The target is an Ig-like domain-containing protein from an archaeon.

Target: MAKGTWTCQIKSGGSWTADGTISRPNDSLPLPKVSTQNKVVLADGSFAFVTPSIKYRDEPLIFTWYFDDGTVKTKIEGYINSQNDVKLIDHNSREYVGRFTNISPTWLVGFSTDKYNIRASFEVMPLIA
Starting binder: SEELIDEIEKIFNKPIKIIIKIQEKFLKKAKKNKKIRYKIKIIFNKLAMKLYNIKEKLLDKLD

Structure prediction before any mutation:
Amino acid sequence: MAKGTWTCQIKSGGSWTADGTISRPNDSLPLPKVSTQNKVVLADGSFAFVTPSIKYRDEPLIFTWYFDDGTVKTKIEGYINSQNDVKLIDHNSREYVGRFTNISPTWLVGFSTDKYNIRASFEVMPLIA
Amino acid sequence: SEELIDEIEKIFNKPIKIIIKIQEKFLKKAKKNKKIRYKIKIIFNKLAMKLYNIKEKLLDKLD
Repeated sequence: MAKGTWTCQIKSGGSWTADGTISRPNDSLPLPKVSTQNKVVLADGSFAFVTPSIKYRDEPLIFTWYFDDGTVKTKIEGYINSQNDVKLIDHNSREYVGRFTNISPTWLVGFSTDKYNIRASFEVMPLIA
Repeated sequence: SEELIDEIEKIFNKPIKIIIKIQEKFLKKAKKNKKIRYKIKIIFNKLAMKLYNIKEKLLDKLD
């Protein structure tokens, strides 16, 4: 299929598990640089800053989908809400491992069914050692 | 072929982005006028969808 879908996997129990597909993004753009430190809330409600032994890249990817029917929107929202580690496998068999950290859906007026333009940010990991 | 898919996406995404930018400019000029803003949104959304559909048809033929 010339449209090509991207394969999604999530990390569950230390292993990558198939989690269906999403439509090929229509565009991808780099994000501004981001901090490599993470704030972690501990079980007692306190927090700590953690520098992972494997750093995230400081140029996250922005993916754009035009005219999504809600399928990509719902899937990415689920990954963000569950804080999944995600592996995306593109139509060229390239792998992107990381997390979706933000989604900006725009509902589009004028259609008989729901259509969204979607912008999502994806923090790639592991960072180069 | 894989690079052809990526190139076609780039060619069509550029005018789609331009349509969206123009739509935003007109929405700024319309300010709080709900009827005018609604018409601007519909016109430009449908125009962009026409380009998107042409691109998708072209990509389907490369299969």

Both the structures and the effects described here are computed, from predicted complexes judged at the binding interface, and nothing has been measured.

What if the binder's L59, near the end of helix 2, becomes the aromatic L59F? In the starting design, L59 only grazes the target's A2 and R24. The edit is expected to make little difference, so the starting design remains the current lead. F59 makes similarly slight contact with K3 and R24 on the target, and a marginal position probably has little to gain from a larger ring.

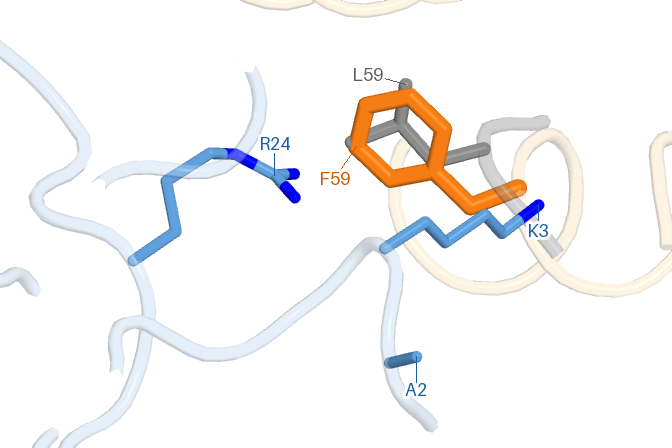
Close-up of L59F near the target's A2, K3 and R24, with the old side chain gray, the new one orange and the target's residues blue. The close-ups each come from a single predicted structure, whose polar contacts are dashed; the description keeps to bonds found in a majority of the models.

Can the middle of helix 2 take a positive charge? This design joins Y52R + E56Q. Y52 packs against the target's Y66 and F67, while E56 lightly touches K3, R24 and N26. The pair is expected to be a weaker binder than the current lead, which stays. R52 keeps F67 but loses Y66, Q56 has no lasting contact, and the whole binder shifts on the target. Swapping an aromatic ring for a charge beside two aromatic residues is a likely cause, though the edits were not tested apart.

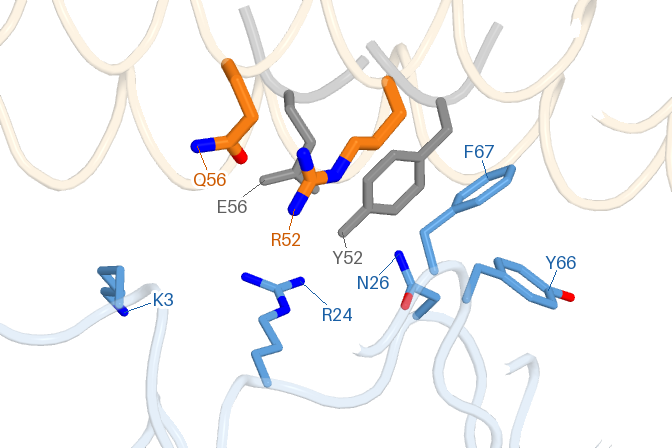
Close-up of Y52R and E56Q near the target's K3, R24, N26, Y66 and F67.

Does A48, a small residue on helix 2 resting against the target's F67, have room for something longer and charged? The edit is A48E. It is computed to be unfavorable, and the lead is unchanged. E48 still lies against F67, so contact alone doesn't account for the result. A bulkier, charged side chain may simply suit this aromatic surface less well than a small, nonpolar one.

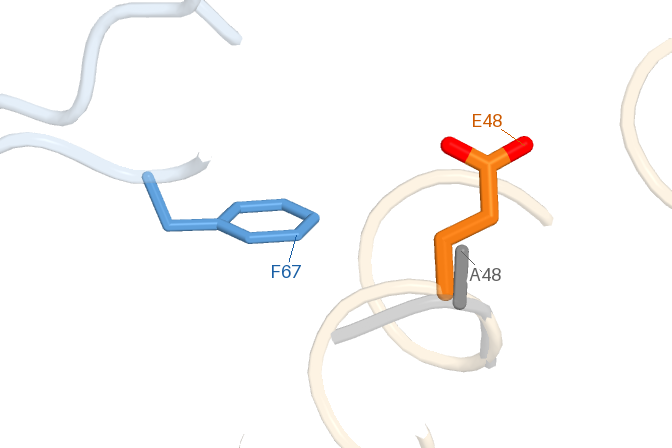
Close-up of A48E beside the target's F67, with the old binder laid onto the new pose.

What about changing both helices at once, with D6L + E56Y? On helix 1, D6 hydrogen-bonds to the target's H91; on helix 2, E56 has only light contact with K3, R24 and N26. Together the edits are expected to hurt badly, and the current lead holds. Y56 does gain packing on G4 and a hydrogen bond to the backbone of R24, while L6 moves against L29. But the pair also removes two acids from a region near the target's basic residues, which may cost more than the new contacts return. Which edit matters more is unknown.

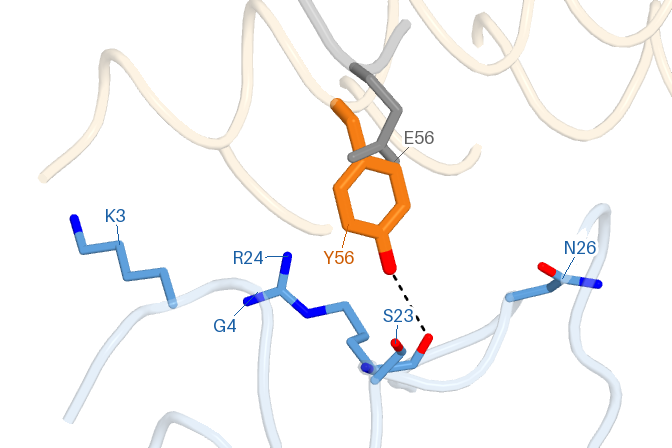
Close-up of E56Y near the target's K3, G4, S23, R24 and N26.

Would N13, on helix 1, do better as a ring? N13 hydrogen-bonds to the backbone of the target's N26, and the edit is N13F. The result is expected to be a weaker binder, so N13 stays in the lead. F13 packs on N26 and Y66, but it can't replace the hydrogen bond with its side chain. That lost polar contact probably outweighs the added packing.

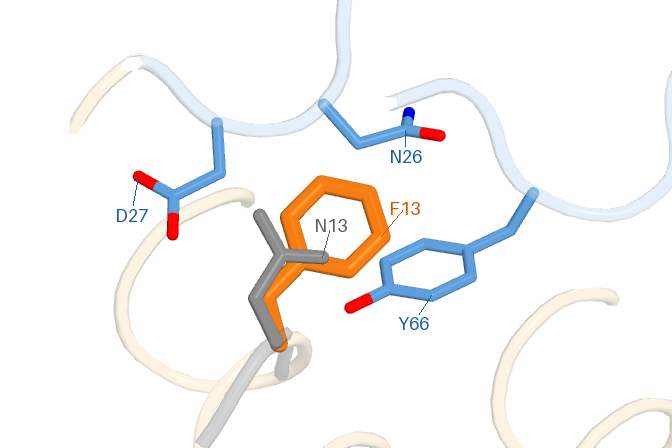
Close-up of N13F near the target's N26, D27 and Y66.

Can two greasy side chains become tyrosines? This design makes I20Y + M49Y. I20, on helix 1, packs on the target's Y66; M49, on helix 2, packs on F67 and F111. The combination is computed to be favorable, and it becomes the current lead. Y20 keeps its packing on Y66 and adds a hydrogen bond to N117. Y49 keeps both phenylalanines and also packs on and hydrogen-bonds to K115. Tyrosine offers an aromatic face and a polar hydroxyl, which plausibly suits a surface that mixes rings with polar groups. The share owed to each edit isn't known.

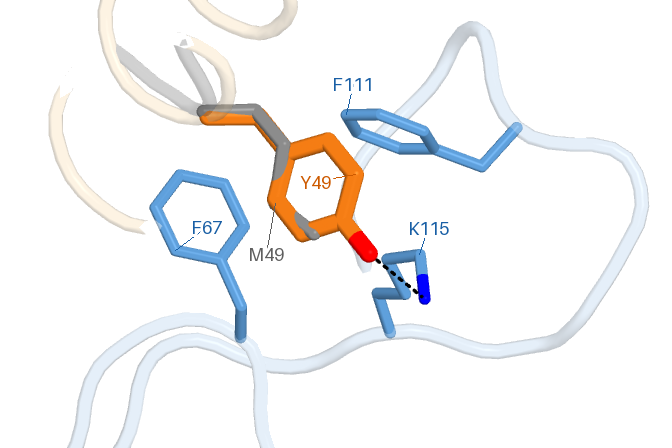
Close-up of M49Y near the target's F67, F111 and K115.

What if a charge on helix 2 is reversed, with K55E? In the new lead, K55 only brushes the target's N26. The edit is expected to hurt, and the lead is kept. E55 has no lasting contact, and D6 elsewhere on the binder loses its packing on H91. An acid might have been thought to suit the basic residues nearby, so the contacts don't really explain this drop.

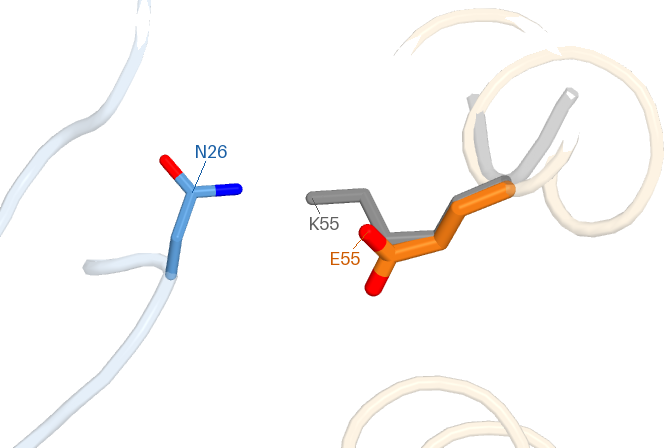
Close-up of K55E near the target's N26.

How much do two of the binder's tyrosines matter? Here the edits are Y20R + Y38Q. Y20 packs on the target's Y66 and hydrogen-bonds to N117, while Y38, at the start of helix 2, packs on V109. This design is expected to be a weaker binder, and the lead keeps both tyrosines. R20 has no lasting contact and Q38 hardly meets V109. New charge pairing between E56 and R24 doesn't make up for it. Losing two aromatic side chains from largely nonpolar contacts is the likely reason, with the blame shared between them.

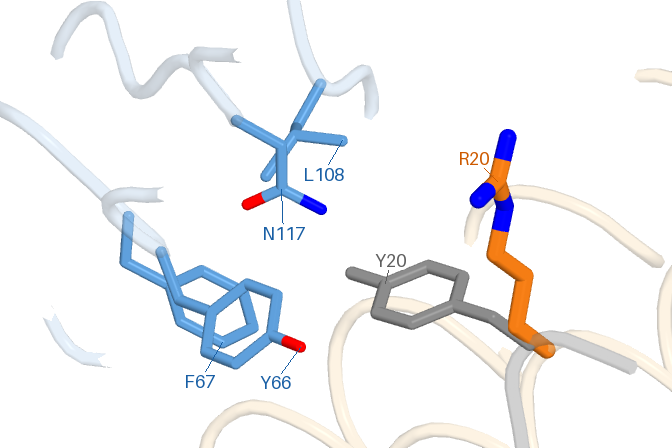
Close-up of Y20R near the target's Y66, F67, L108 and N117.

Does the tyrosine at 49 still count when methionine returns? The design is E2Q + Y49M. E2, near the start of helix 1, lightly touches the target's H91 and N92; Y49 packs on F67, F111 and K115, with a hydrogen bond to K115. The pair is computed to be unfavorable, leaving the lead as it was. Q2 gains a hydrogen bond to R24 and packs on H91. M49 keeps the packing but not the hydrogen bond, and that loss may contribute, although E2Q could too.

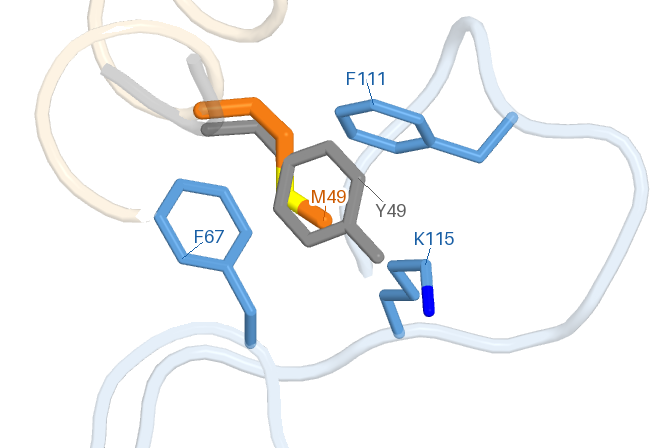
Close-up of Y49M near the target's F67, F111 and K115.

What happens if an acid that pairs with an arginine becomes an arginine itself? E9, on helix 1, forms a salt bridge with the target's R24 and a hydrogen bond with N26. The edit is E9R. It is expected to help, and the design with R9 is now the current lead. That is surprising on charge alone, since R9 sits close to R24 with the same charge. It still packs on R24, however, and the binder's D6 now forms a salt bridge with that residue, which may offset the repulsion. The contacts don't settle the matter.

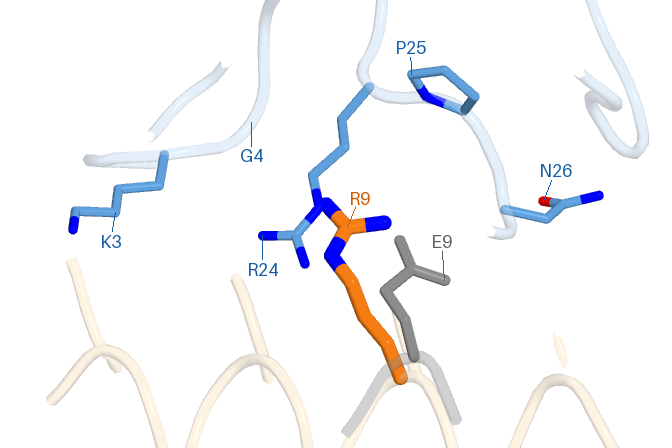
Close-up of E9R near the target's K3, G4, R24, P25 and N26.

Does a residue facing away from the target matter? L51, on helix 2, has no lasting contact with it, and L51V trims it slightly. The edit is expected to make next to no difference, so L51 stays. V51 has no contact either, and the change from one nonpolar side chain to another is small.

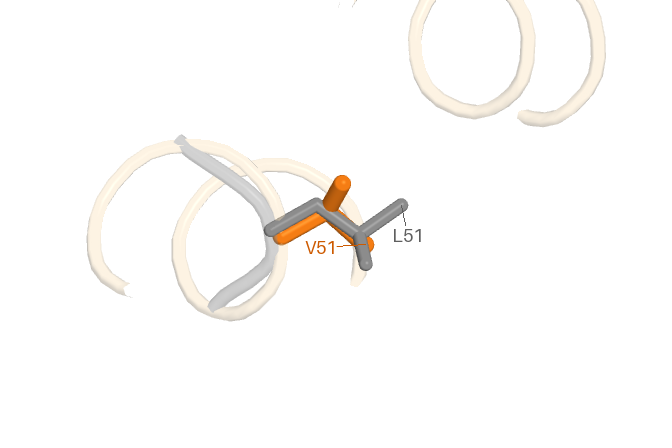
Close-up of L51V, with no target residue close enough to be drawn.

If A48 sits against the target's F67, what does removing its side chain do? The edit is A48G. The result is computed to be about level with the lead, which keeps A48. G48 hardly meets F67, but the binder's Y20 shifts its packing from Y66 to F67. That rearrangement may fill in for the missing methyl group.

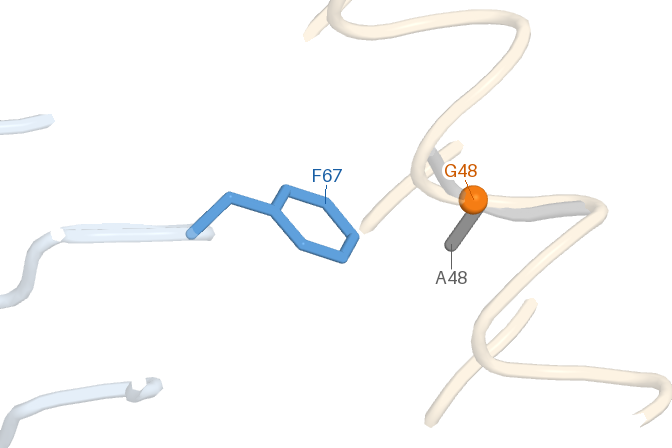
Close-up of A48G beside the target's F67.

Can another positive charge be added on helix 1, away from direct contact? Q23 has no lasting contact with the target, and the edit is Q23K. It is expected to be a weaker binder than the lead, so Q23 remains. K23 makes no contact either, and K17 even regains a salt bridge with the target's D27. The contacts offer no explanation.

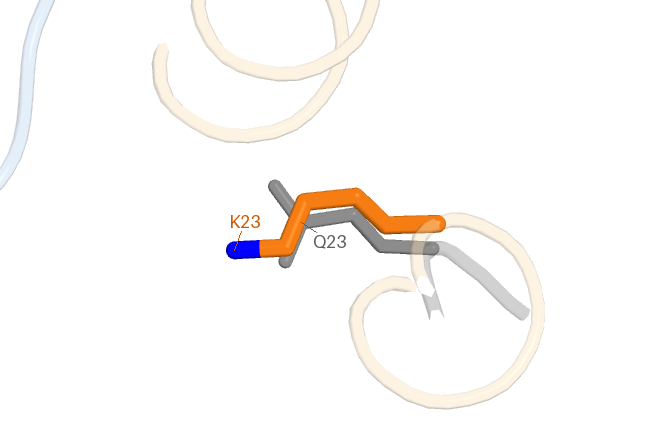
Close-up of Q23K, with no target residue close enough to be drawn.

Is arginine a useful stand-in for lysine beside the target's G110 and F111? K46, on helix 2, packs on both, while D60, farther along, touches nothing. The design is K46R + D60Q. It is expected to perform much like the lead, which is retained. R46 keeps the packing and adds a hydrogen bond to the backbone of G110, while Q60 still has no contact. Keeping the same charge and similar packing fits a result this flat.

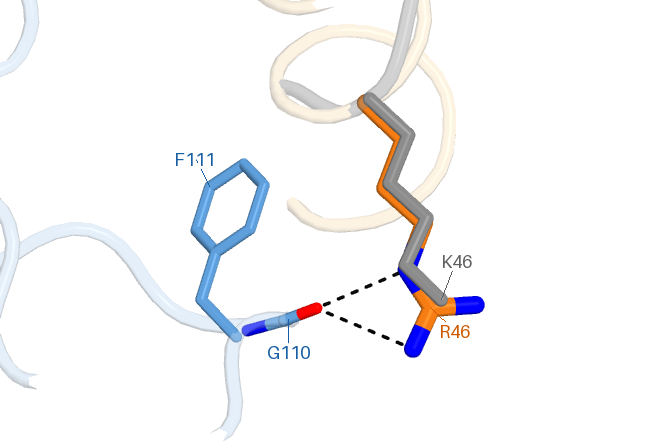
Close-up of K46R near the target's G110 and F111.

Could A48 fill more space against F67 with a larger nonpolar side chain? The edit is A48L. It is computed to be strongly unfavorable, and the lead keeps its alanine. L48 still packs on F67, but I16 and Y20 lose their packing on the target's Y66, and K41 loses V109. The likely problem is bulk, with leucine pushing neighboring contacts apart.

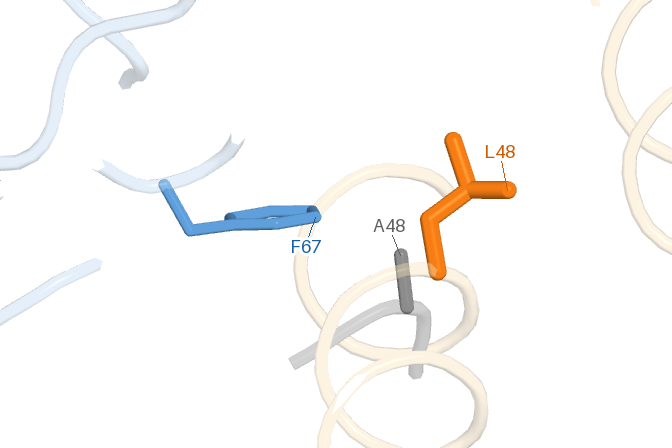
Close-up of A48L beside the target's F67.

What does a tyrosine do at 59, near the end of helix 2? L59 has no lasting contact with the target in the current lead, and the edit is L59Y. The result is expected to be a weaker binder, and L59 is kept. Y59 makes no lasting contact, while E2 trades packing on K3 for a salt bridge with R24. Nothing in these contacts clearly accounts for the decline.

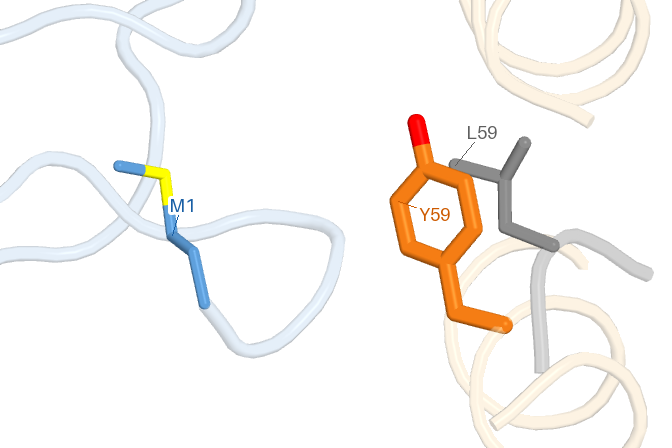
Close-up of L59Y near the target's M1.

Can the binder's tail reach more of the target while position 48 is trimmed? This design combines A48G + D63Y. A48 packs on F67, and D63, in the final loop, only grazes M1. The pair is expected to leave binding about where it was, so the lead stands. Y63 packs on K3 and G4, but E2 loses K3, G48 scarcely meets F67, and Y20 again moves from Y66 to F67. Gains and losses may roughly cancel.

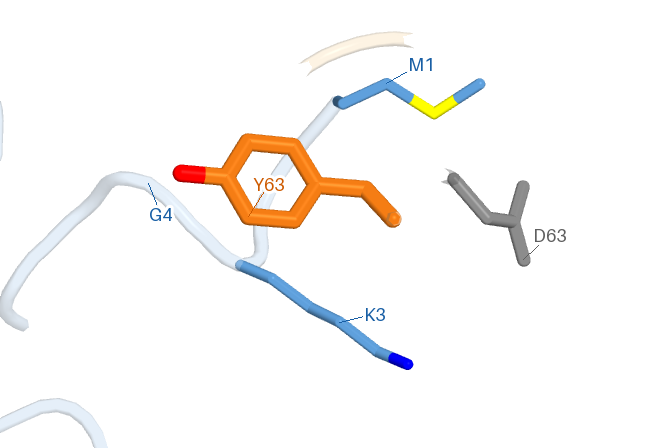
Close-up of D63Y near the target's M1, K3 and G4.

The overall best is the design carrying I20Y, M49Y and E9R, which is predicted to be far better than the starting one.

Final binder: SEELIDEIRKIFNKPIKIIYKIQEKFLKKAKKNKKIRYKIKIIFNKLAYKLYNIKEKLLDKLD

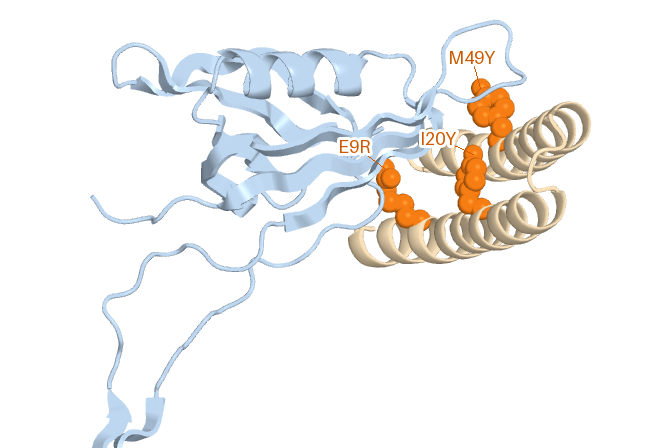
The whole final complex, with the target pale blue, the binder pale orange and the side chains that differ from the start shown as orange spheres.

What does this target want from a binder? The predictions favor two helices laid across an aromatic patch, the target's Y66, F67 and F111, with polar groups at its edges. Tyrosines at 20 and 49 suit it, packing on the rings while hydrogen-bonding to N117 and K115, though their separate shares are unknown. Y52 and Y38 look worth keeping, on the weaker evidence of paired edits. Position 48 needs a small side chain: glycine does about as well as alanine, while glutamate and especially leucine are expected to hurt. Along the target's loop from L108 to F111, I42 and N45 supply packing and a backbone hydrogen bond, and lysine or arginine seems to serve equally at 46. Near R24, an acid at 6 makes sense for its salt bridge, and arginine at 9 is favored even though its charge matches. At 13, asparagine is preferred to phenylalanine. What to avoid is bulk at 48 and the loss of aromatic side chains from the central patch. Positions without direct contact still deserve care, since Q23K and L59Y are both expected to weaken binding for reasons the contacts don't show.